A minibinder against a DUF4170 domain-containing protein

The starting design was a 70-residue minibinder that laid two helices against its target, a DUF4170 domain-containing protein from Alphaproteobacteria.

Target sequence: MSARYWVVGGIYTDTSFTKVADGVKETRLGPFDDYDQAKAVWRAKAMETVDDAHARFSIEKESHDEFWVIGGVYTDTNFHKLANGGEEIRTGPFKSYEAAQNEWKSRSMAAIDDAYARFRIEKL

Starting binder sequence: SYNLSPKQEKAATGLVSIVRQEMQMAKRHGAPPPSDEEIMALVNEIREIYGLSDKEVDLLIAVFLERIPQ

Modelled complex:
Amino acid sequence: MSARYWVVGGIYTDTSFTKVADGVKETRLGPFDDYDQAKAVWRAKAMETVDDAHARFSIEKESHDEFWVIGGVYTDTNFHKLANGGEEIRTGPFKSYEAAQNEWKSRSMAAIDDAYARFRIEKL
Amino acid sequence: SYNLSPKQEKAATGLVSIVRQEMQMAKRHGAPPPSDEEIMALVNEIREIYGLSDKEVDLLIAVFLERIPQ
């Protein structure tokens, strides 16, 4: 499964739309494989509640984002070919950018004195 | 700039709110903004909900264009 979409919302205590009103459950409709399907459902809910300033719905994308730290030691500062002739080092997957960033920092600091070492974060 | 009845104000507020929300969601998800056809479909739904006359629909569109400047 790649990406899934949900229509999420309900009736909130105020117009910050952060806390659902007492005795009201958050509405979660889905999943939808297509943004346009979710949008059609969202529009129907928005129109049903157009008169209620405390009603709000949004589309949430449920993604299985994978973040990877990729790199190694290259032959030159164009960073195209690895010095050992092998494949780039790939570390992951990480479920958040922050987790990948911590790994990227660790690898970059470990190689700080090597001008041919380079790492990047890729979101797949 | 327009003198709106309470019914007409509710219709305008609802339309503007929904279009702004859709524009924000489209931006967030990398989708195109609502087309003119989609906006007119919303106008027609609002017309049915609030029982607007043709003249009131013309007024609604004019108010919408004033409140959603780009």
């Amino acid at each position: 499964m790649s990406a899934r979409y949900w229509v999420v919302g309900g009736i909130y205590t105020d117009t910050s739309f952060t806390k659902v009103a007492d005795g009201v459950k958050e509405t979660r409709l889905g999943p939808f494989d297509d943004y346009d399907q979710a949008k059609a459902v969202w529009r129907a809910k928005a129109m049903e509640t157009v008169d209620d300033a405390h009603a709000r719905f949004s589309i949430e994308k449920e993604s299985h984002d994978e973040f990877w730290v990729i790199g190694g030691v290259y032959t030159d500062t164009n960073f195209h070919k690895l010095a050992n002739g092998g494949e780039e080092i790939r570390t992951g997957p990480f479920k958040s950018y922050e987790a990948a960033q911590n790994e990227w920092k660790s690898r970059s600091m470990a190689a700080i004195d090597d001008a041919y070492a380079r790492f990047r974060i890729e979101k797949l | 700039s327009y003198n709106l009845s309470p019914k007409q104000e509710k219709a305008a507020t609802g339309l503007v709110s929904i279009v702004r929300q859709e524009m924000q969601m489209a931006k967030r998800h990398g989708a195109p903004p609502p087309s003119d056809e989609e906006i007119m479909a919303l106008v027609n739904e609002i017309r049915e909900i609030y029982g607007l006359s043709d003249k009131e629909v013309d007024l609604l569109i004019a108010v919408f264009l004033e409140r959603i400047p780009q």

All structures and effects described here were computed from models of the binding interface, not measured.

On the binder's first helix, I18 rested against target W42, A46, M47 and V50, Q21 hydrogen-bonded to target R56, and E22 paired with target K39. Binder M25 and H29 reached the target strand carrying I59, and A31, in the following loop, touched target Y35. On the second helix, L42, E45 and I46 gathered around target M47, while E38 and E45 formed salt bridges with target K39 and R43, respectively. Binder Y50 hydrogen-bonded to target D51. Every substitution below was made in the binder.

1. E45I replaced the second-helix glutamate that paired with target R43 and lay against M47. In the predictions, it appeared to boost binding, and the variant became the running best. The isoleucine kept the M47 contact, while binder E22 and E38 both gained salt bridges to R43. The benefit may have come from a nonpolar neighbour for the methionine, with other acids taking over the arginine.

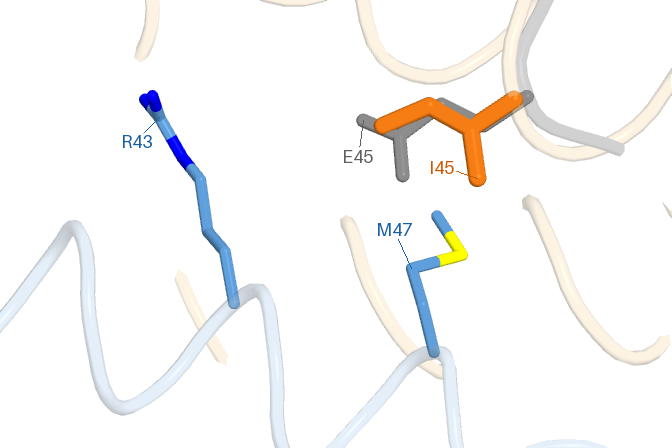
E45I is shown with the old side chain in gray, the new one in orange, and target R43 and M47 in blue. Each close-up shows one of several predicted models, with close polar atoms joined by dashes; some don't hold up in repeat predictions, and the text doesn't count them.

2. G14S and E38R changed a first-helix glycine that grazed target V50 and a second-helix glutamate that bridged target K39 and R43. After these substitutions, the predicted affinity was far lower, and both were dropped. The binder could not be placed reliably. An arginine facing two basic residues was a likely source of repulsion, although the serine's part was not separated out.

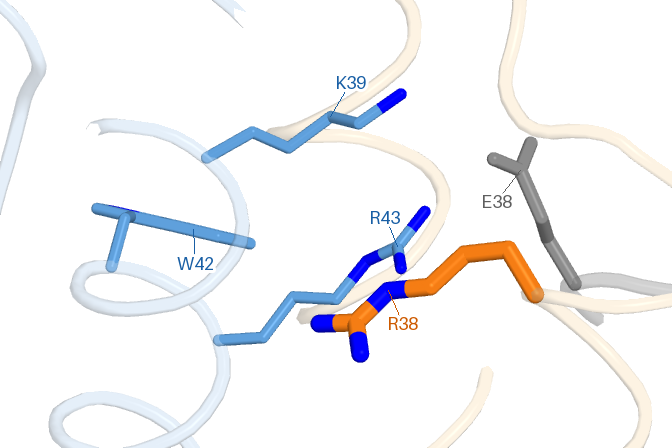
E38R is shown near target K39, W42 and R43, with the variant laid onto the earlier design's pose.

3. M25E and R28E put two acids on the first helix, where M25 had leaned on target W42, S58 and I59 and R28 had only brushed I59. When they were applied, modelled binding went down sharply, and the running best stood. E25 touched S58 and hydrogen-bonded to the I59 backbone but lost W42, and E28 found no lasting partner. A charge probably made a poor replacement for methionine on this largely nonpolar patch, though either substitution could have contributed.

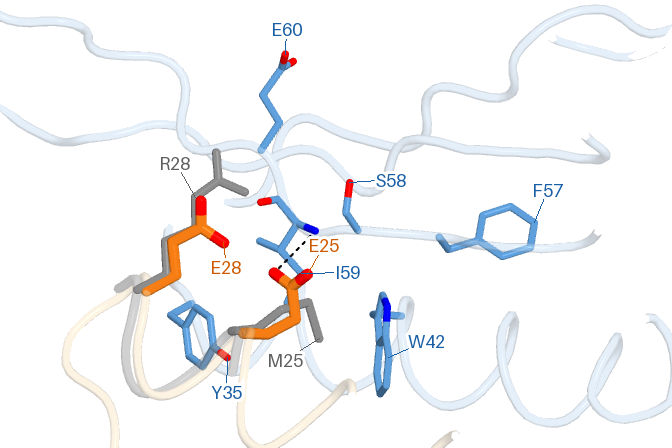
M25E and R28E are shown with target Y35, W42, S58 and I59.

4. H29F replaced a first-helix histidine that touched target Y35 and I59 and hydrogen-bonded to the I59 backbone. Computed binding strength seemed far lower than for the running best, so histidine stayed. The phenylalanine contacted target Y5, Y35 and I59, but the hydrogen bond was gone, and binder M25 lost target S58. Ring packing apparently could not make up for a missing polar bond to the strand.

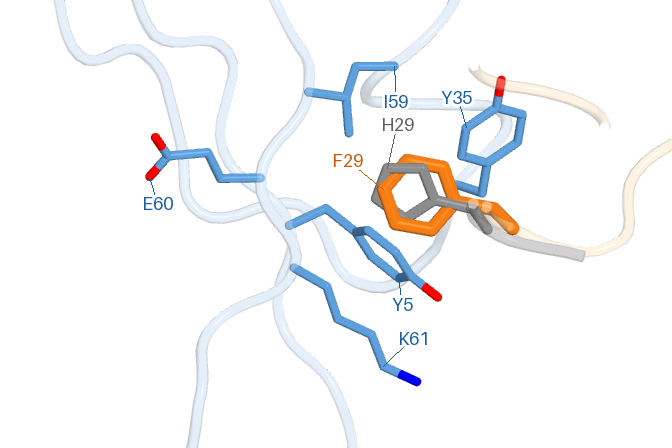
H29F is shown among target Y5, Y35, I59, E60 and K61.

5. E38K and Y50N altered the second helix at the glutamate bridging target K39 and R43 and the tyrosine bonded to target D51. Predicted binding under this pair was severely impaired, and neither was kept. No dependable bound arrangement emerged. Positive charge at binder position 38 was again a suspect, but the shorter asparagine may also have fallen short of D51.

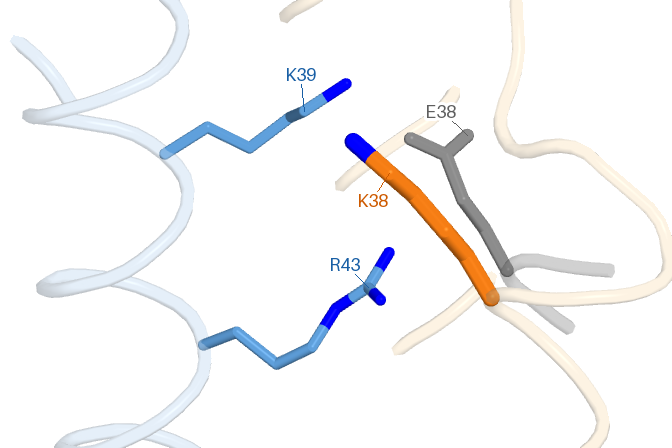
E38K is shown beside target K39 and R43.

6. G14I and A31V enlarged the glycine near target V50 and the loop alanine against target Y35. In the models, they appeared to compromise binding and were set aside. I14 now sat against V50 and V31 still met Y35. However, binder I18 lost V50, and Q21 exchanged its hold on target R56 for a bond to the F57 backbone. The added bulk may have shifted the first helix, at a cost that a new salt bridge from binder K10 to target D51 did not cover.

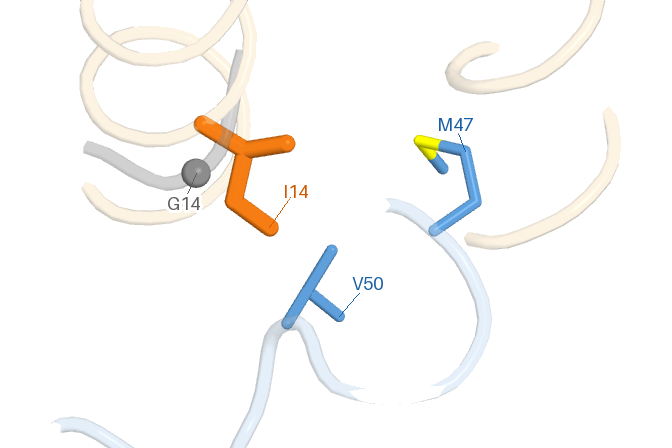
G14I is shown with target M47 and V50.

7. R28V and L42A shortened the arginine that skimmed target I59 and the second-helix leucine that pressed on target R43 and M47. After the two substitutions, the expected affinity was higher, and this became the running best. V28 had no stable contact, and A42 only just reached the leucine's former partners. Binder E38 traded its salt bridge with R43 for a hydrogen bond from its own backbone. A smaller residue at 42 may have given R43 room, and removing R28 may have helped near a basic surface.

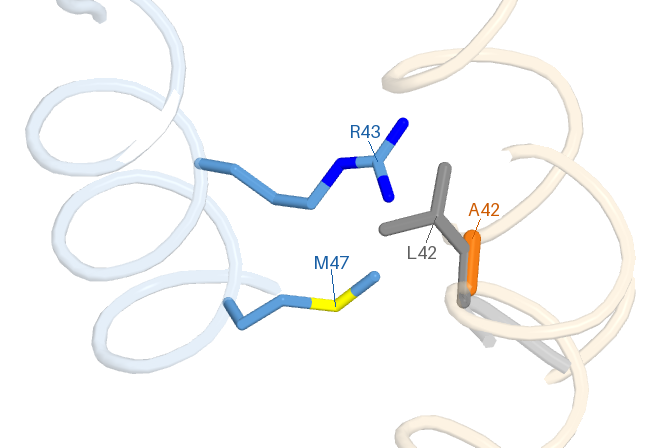
L42A is shown facing target R43 and M47.

8. A31M lengthened the loop residue resting on target Y35. When it was applied, predicted binding stayed about flat, and the alanine was retained. The methionine touched the same tyrosine and nothing new, which suggested that the extra length had little to engage.

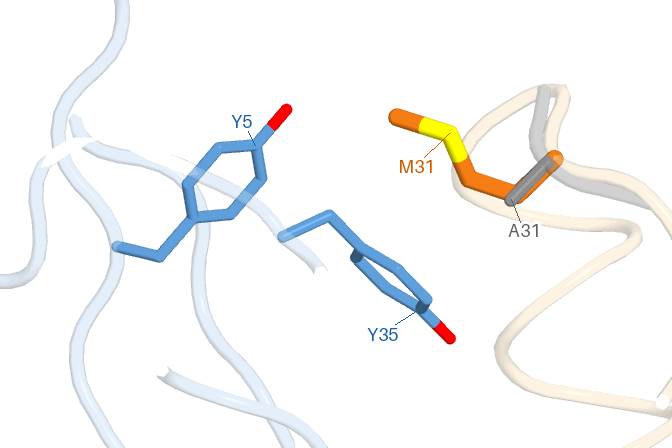
A31M is shown next to target Y5 and Y35.

9. M25L and I45E changed the methionine on target W42, S58 and I59 and returned the isoleucine on target M47 to glutamate. Modelled binding strength seemed higher than for the running best, and both were carried forward. L25 held W42 and I59 without S58, and E45 regained its salt bridge to target R43 while still touching M47. Leucine may have fitted the nonpolar patch more neatly. Glutamate had fared worse than isoleucine in trial 1, but could have become more useful once binder E38 no longer paired with R43. Neither effect was isolated.

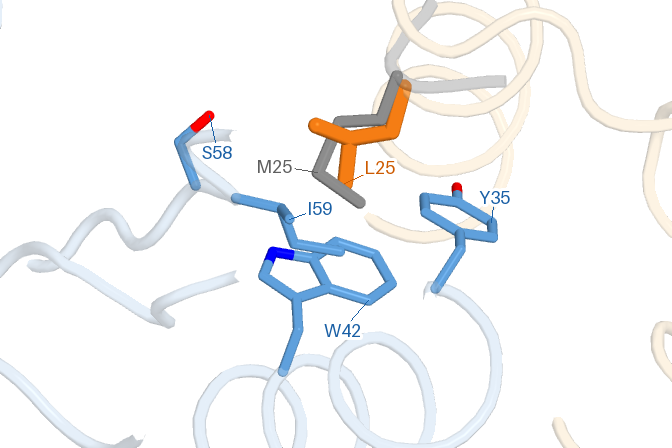
M25L is shown with target Y35, W42, S58 and I59.

10. L25Y and E38K replaced the leucine against target W42 and I59 and the glutamate paired with target K39. Computed binding under these substitutions was greatly impaired, leaving the running best unchanged. The models gave no trustworthy placement. Lysine probably repelled K39, in line with the earlier basic residues at binder position 38, and the tyrosine may also have been too large for its site.

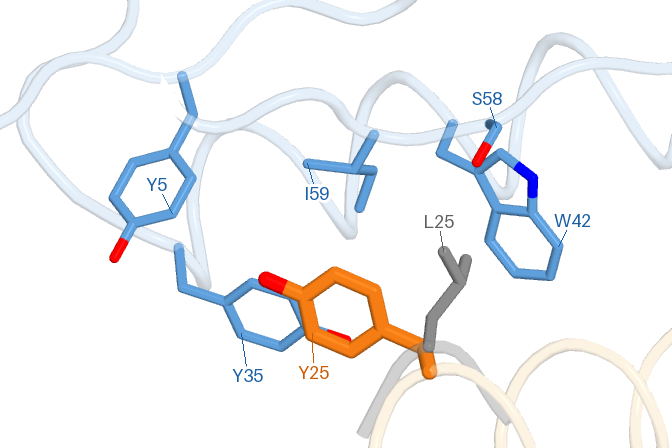
L25Y is shown near target Y35, W42 and I59, with the variant superimposed on the earlier design's pose.

11. E45Y put an aromatic ring in place of the glutamate that contacted target R43 and M47. In the predictions, it appeared to weaken binding and was not adopted. The tyrosine touched M47 but made no salt bridge, while binder I46 and I49 both lost M47 and I49 also lost target V50. Since isoleucine had earlier done well without that salt bridge, the bulky ring's disturbance of its neighbours was a plausible cause.

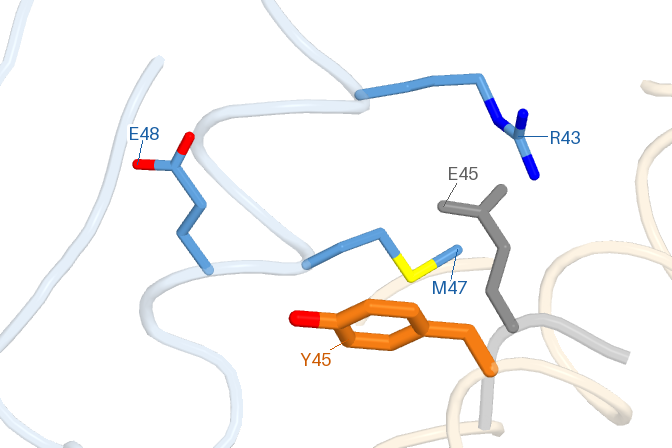
E45Y is shown alongside target R43, M47 and E48.

12. K10R and H29Y changed a first-helix lysine that scarcely reached target D51 and the histidine that now lay against target Y5, Y35 and I59, still bonded to the I59 backbone. Afterwards, the predicted affinity was about the same, and the running best remained. R10 formed a salt bridge with D51, and Y29 kept the histidine's contacts while adding target K61. Unlike phenylalanine, tyrosine preserved the backbone hydrogen bond, which may be why it was tolerated. The contacts did not explain why the additions brought no gain.

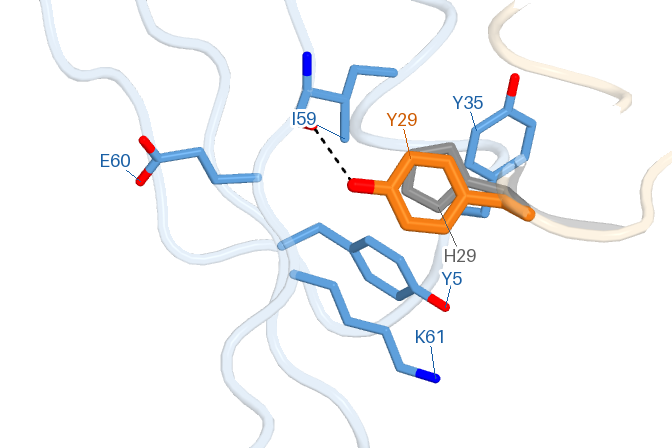
H29Y is shown with target Y5, Y35, I59 and K61, with the old binder laid onto the new pose.

13. E22D and A26M shortened the first-helix glutamate that lay on target W42 and bridged K39 and R43, and enlarged an alanine at the edge of target Y35. With both applied, modelled binding fell steeply, and they were discarded. D22 kept K39 and W42 but missed R43, and binder E38 lost its salt bridge to K39. M26 still hardly met Y35. Aspartate was probably too short to serve both basic residues, though a cost from the methionine could not be excluded.

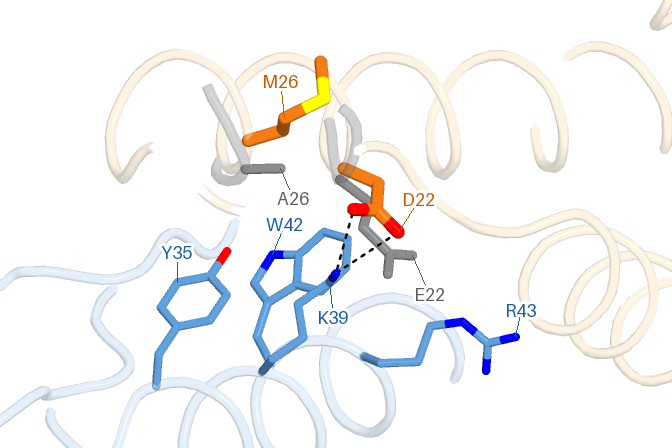
E22D and A26M are shown with target Y35, K39, W42 and R43.

14. L25M and A42L restored two starting residues, replacing the leucine on target W42 and I59 and the alanine just within reach of target R43 and M47. Predicted binding strength seemed lower than for the running best, which was kept. M25 recovered target S58 and L42 pressed on R43 and M47, but binder I49 lost M47 and binder Y50 lost target V50. The larger residue at 42 may have propped the end of the second helix away from the target.

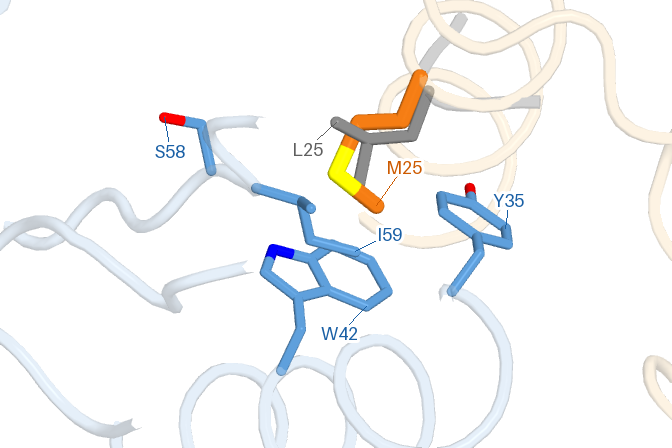
L25M is shown against target Y35, W42, S58 and I59.

15. E22I and A31E removed the acid that engaged target K39, W42 and R43 and added one in the loop beside target Y35. Computed binding under the pair was impaired, and neither went forward. I22 retained only W42, and E31 touched Y35 as alanine had. The lost salt bridges were the likeliest cause, since the relocated charge made none of its own.

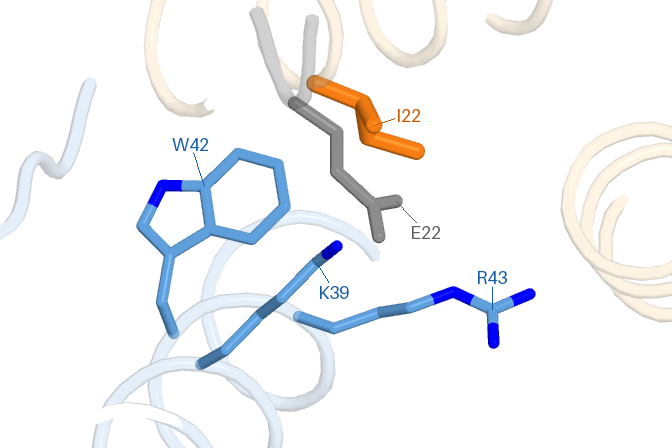
E22I is shown with target K39, W42 and R43.

16. E22K reversed the charge of the same glutamate, which lay on target W42 and paired with K39 and R43. In the models, it appeared to compromise binding severely, so glutamate stayed. The binder had no convincing position on the target. This single substitution pointed to repulsion between the new lysine and the target's basic pair.

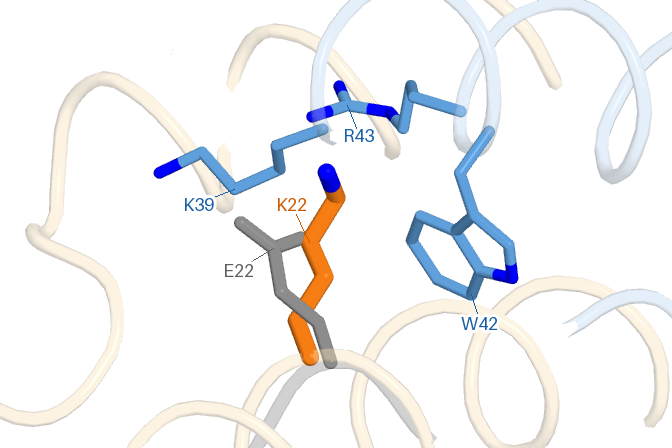
E22K is shown near target K39, W42 and R43, with the variant placed in the earlier design's pose.

17. S17T and I18P changed adjacent first-helix residues, a serine in faint contact with target R56 and an isoleucine seated on target A46, M47 and V50. After these substitutions, the expected affinity was much lower, and both were rejected. No reliable complex was obtained. Proline lacks the backbone hydrogen that a helix uses for bonding, so it probably distorted the helix as well as removing a nonpolar anchor. The threonine's share was unknown.

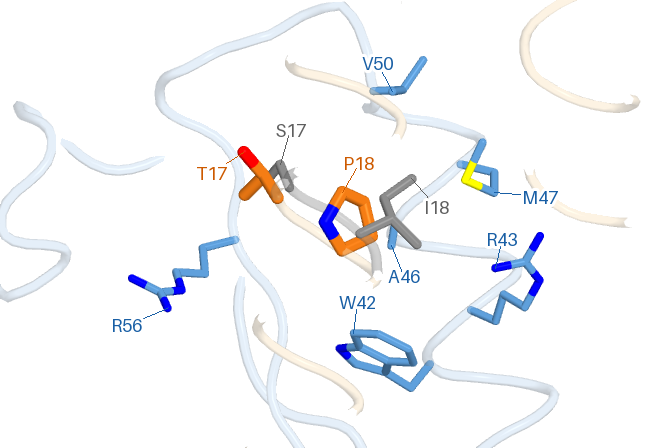
I18P and S17T are shown near target A46, M47, V50 and R56, with the variant overlaid on the earlier design's pose.

18. K10Y and A42L replaced the lysine on the fringe of target D51 and the alanine lightly touching target R43 and M47. When they were applied, predicted binding went down, and the running best held. Y10 made no persistent contact, while L42 again lay against R43 and M47. As in trial 14, binder I49 lost M47 and binder Y50 lost target V50, and here binder E22 also lost its salt bridge to R43. The recurrence suggested crowding by leucine, although A42L was never tested alone.

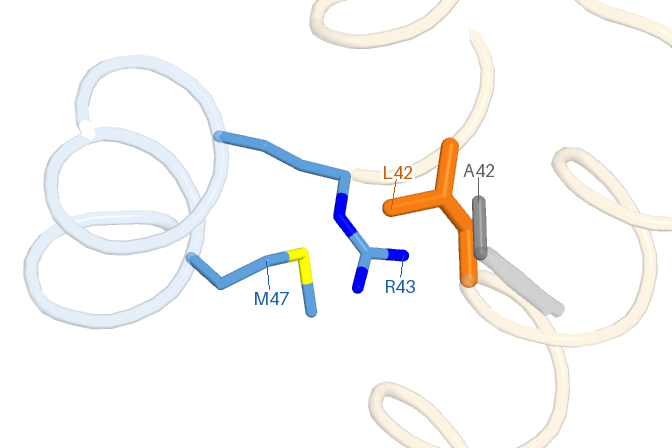
A42L is shown beside target R43 and M47.

The best design overall came from trial 9 and was predicted to bind far better than the start, with a confidently modelled interface. It carried M25L, R28V and L42A, position 45 having returned to glutamate.

Final binder sequence: SYNLSPKQEKAATGLVSIVRQEMQLAKVHGAPPPSDEEIMAAVNEIREIYGLSDKEVDLLIAVFLERIPQ

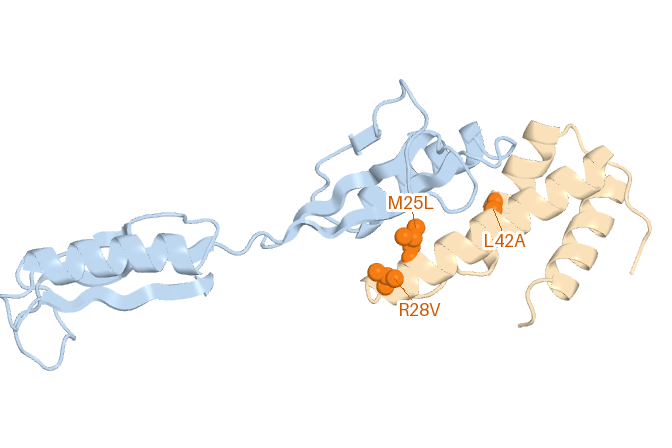
The final complex is shown with the target in pale blue, the binder in pale orange and the side chains that differ from the start as orange spheres.

The predictions favored a binder that met target K39 and R43 with acids and covered the surrounding surface with moderately sized nonpolar residues. Glutamate was preferred at binder position 22, apparently for both charge and reach, and remained at 38 and 45, although isoleucine also served at 45 in an earlier background. Binder I18, I46 and I49 covered the region around target M47 and V50, and L25 covered target W42 and I59. Position 29 appeared to need a ring able to hydrogen-bond to the target backbone, such as histidine or tyrosine, while binder Q21 and Y50 supplied hydrogen bonds to target R56 and D51. Paired substitutions pointed to a small residue at 42.

The predictions disfavored lysine at binder position 22, phenylalanine at 29 and tyrosine at 45. With less certainty, because they came with other substitutions, they also argued against positive charge at 38, aspartate or isoleucine at 22, glutamate or tyrosine at 25, and proline at 18. Larger side chains at 14 and 31 brought no predicted gain.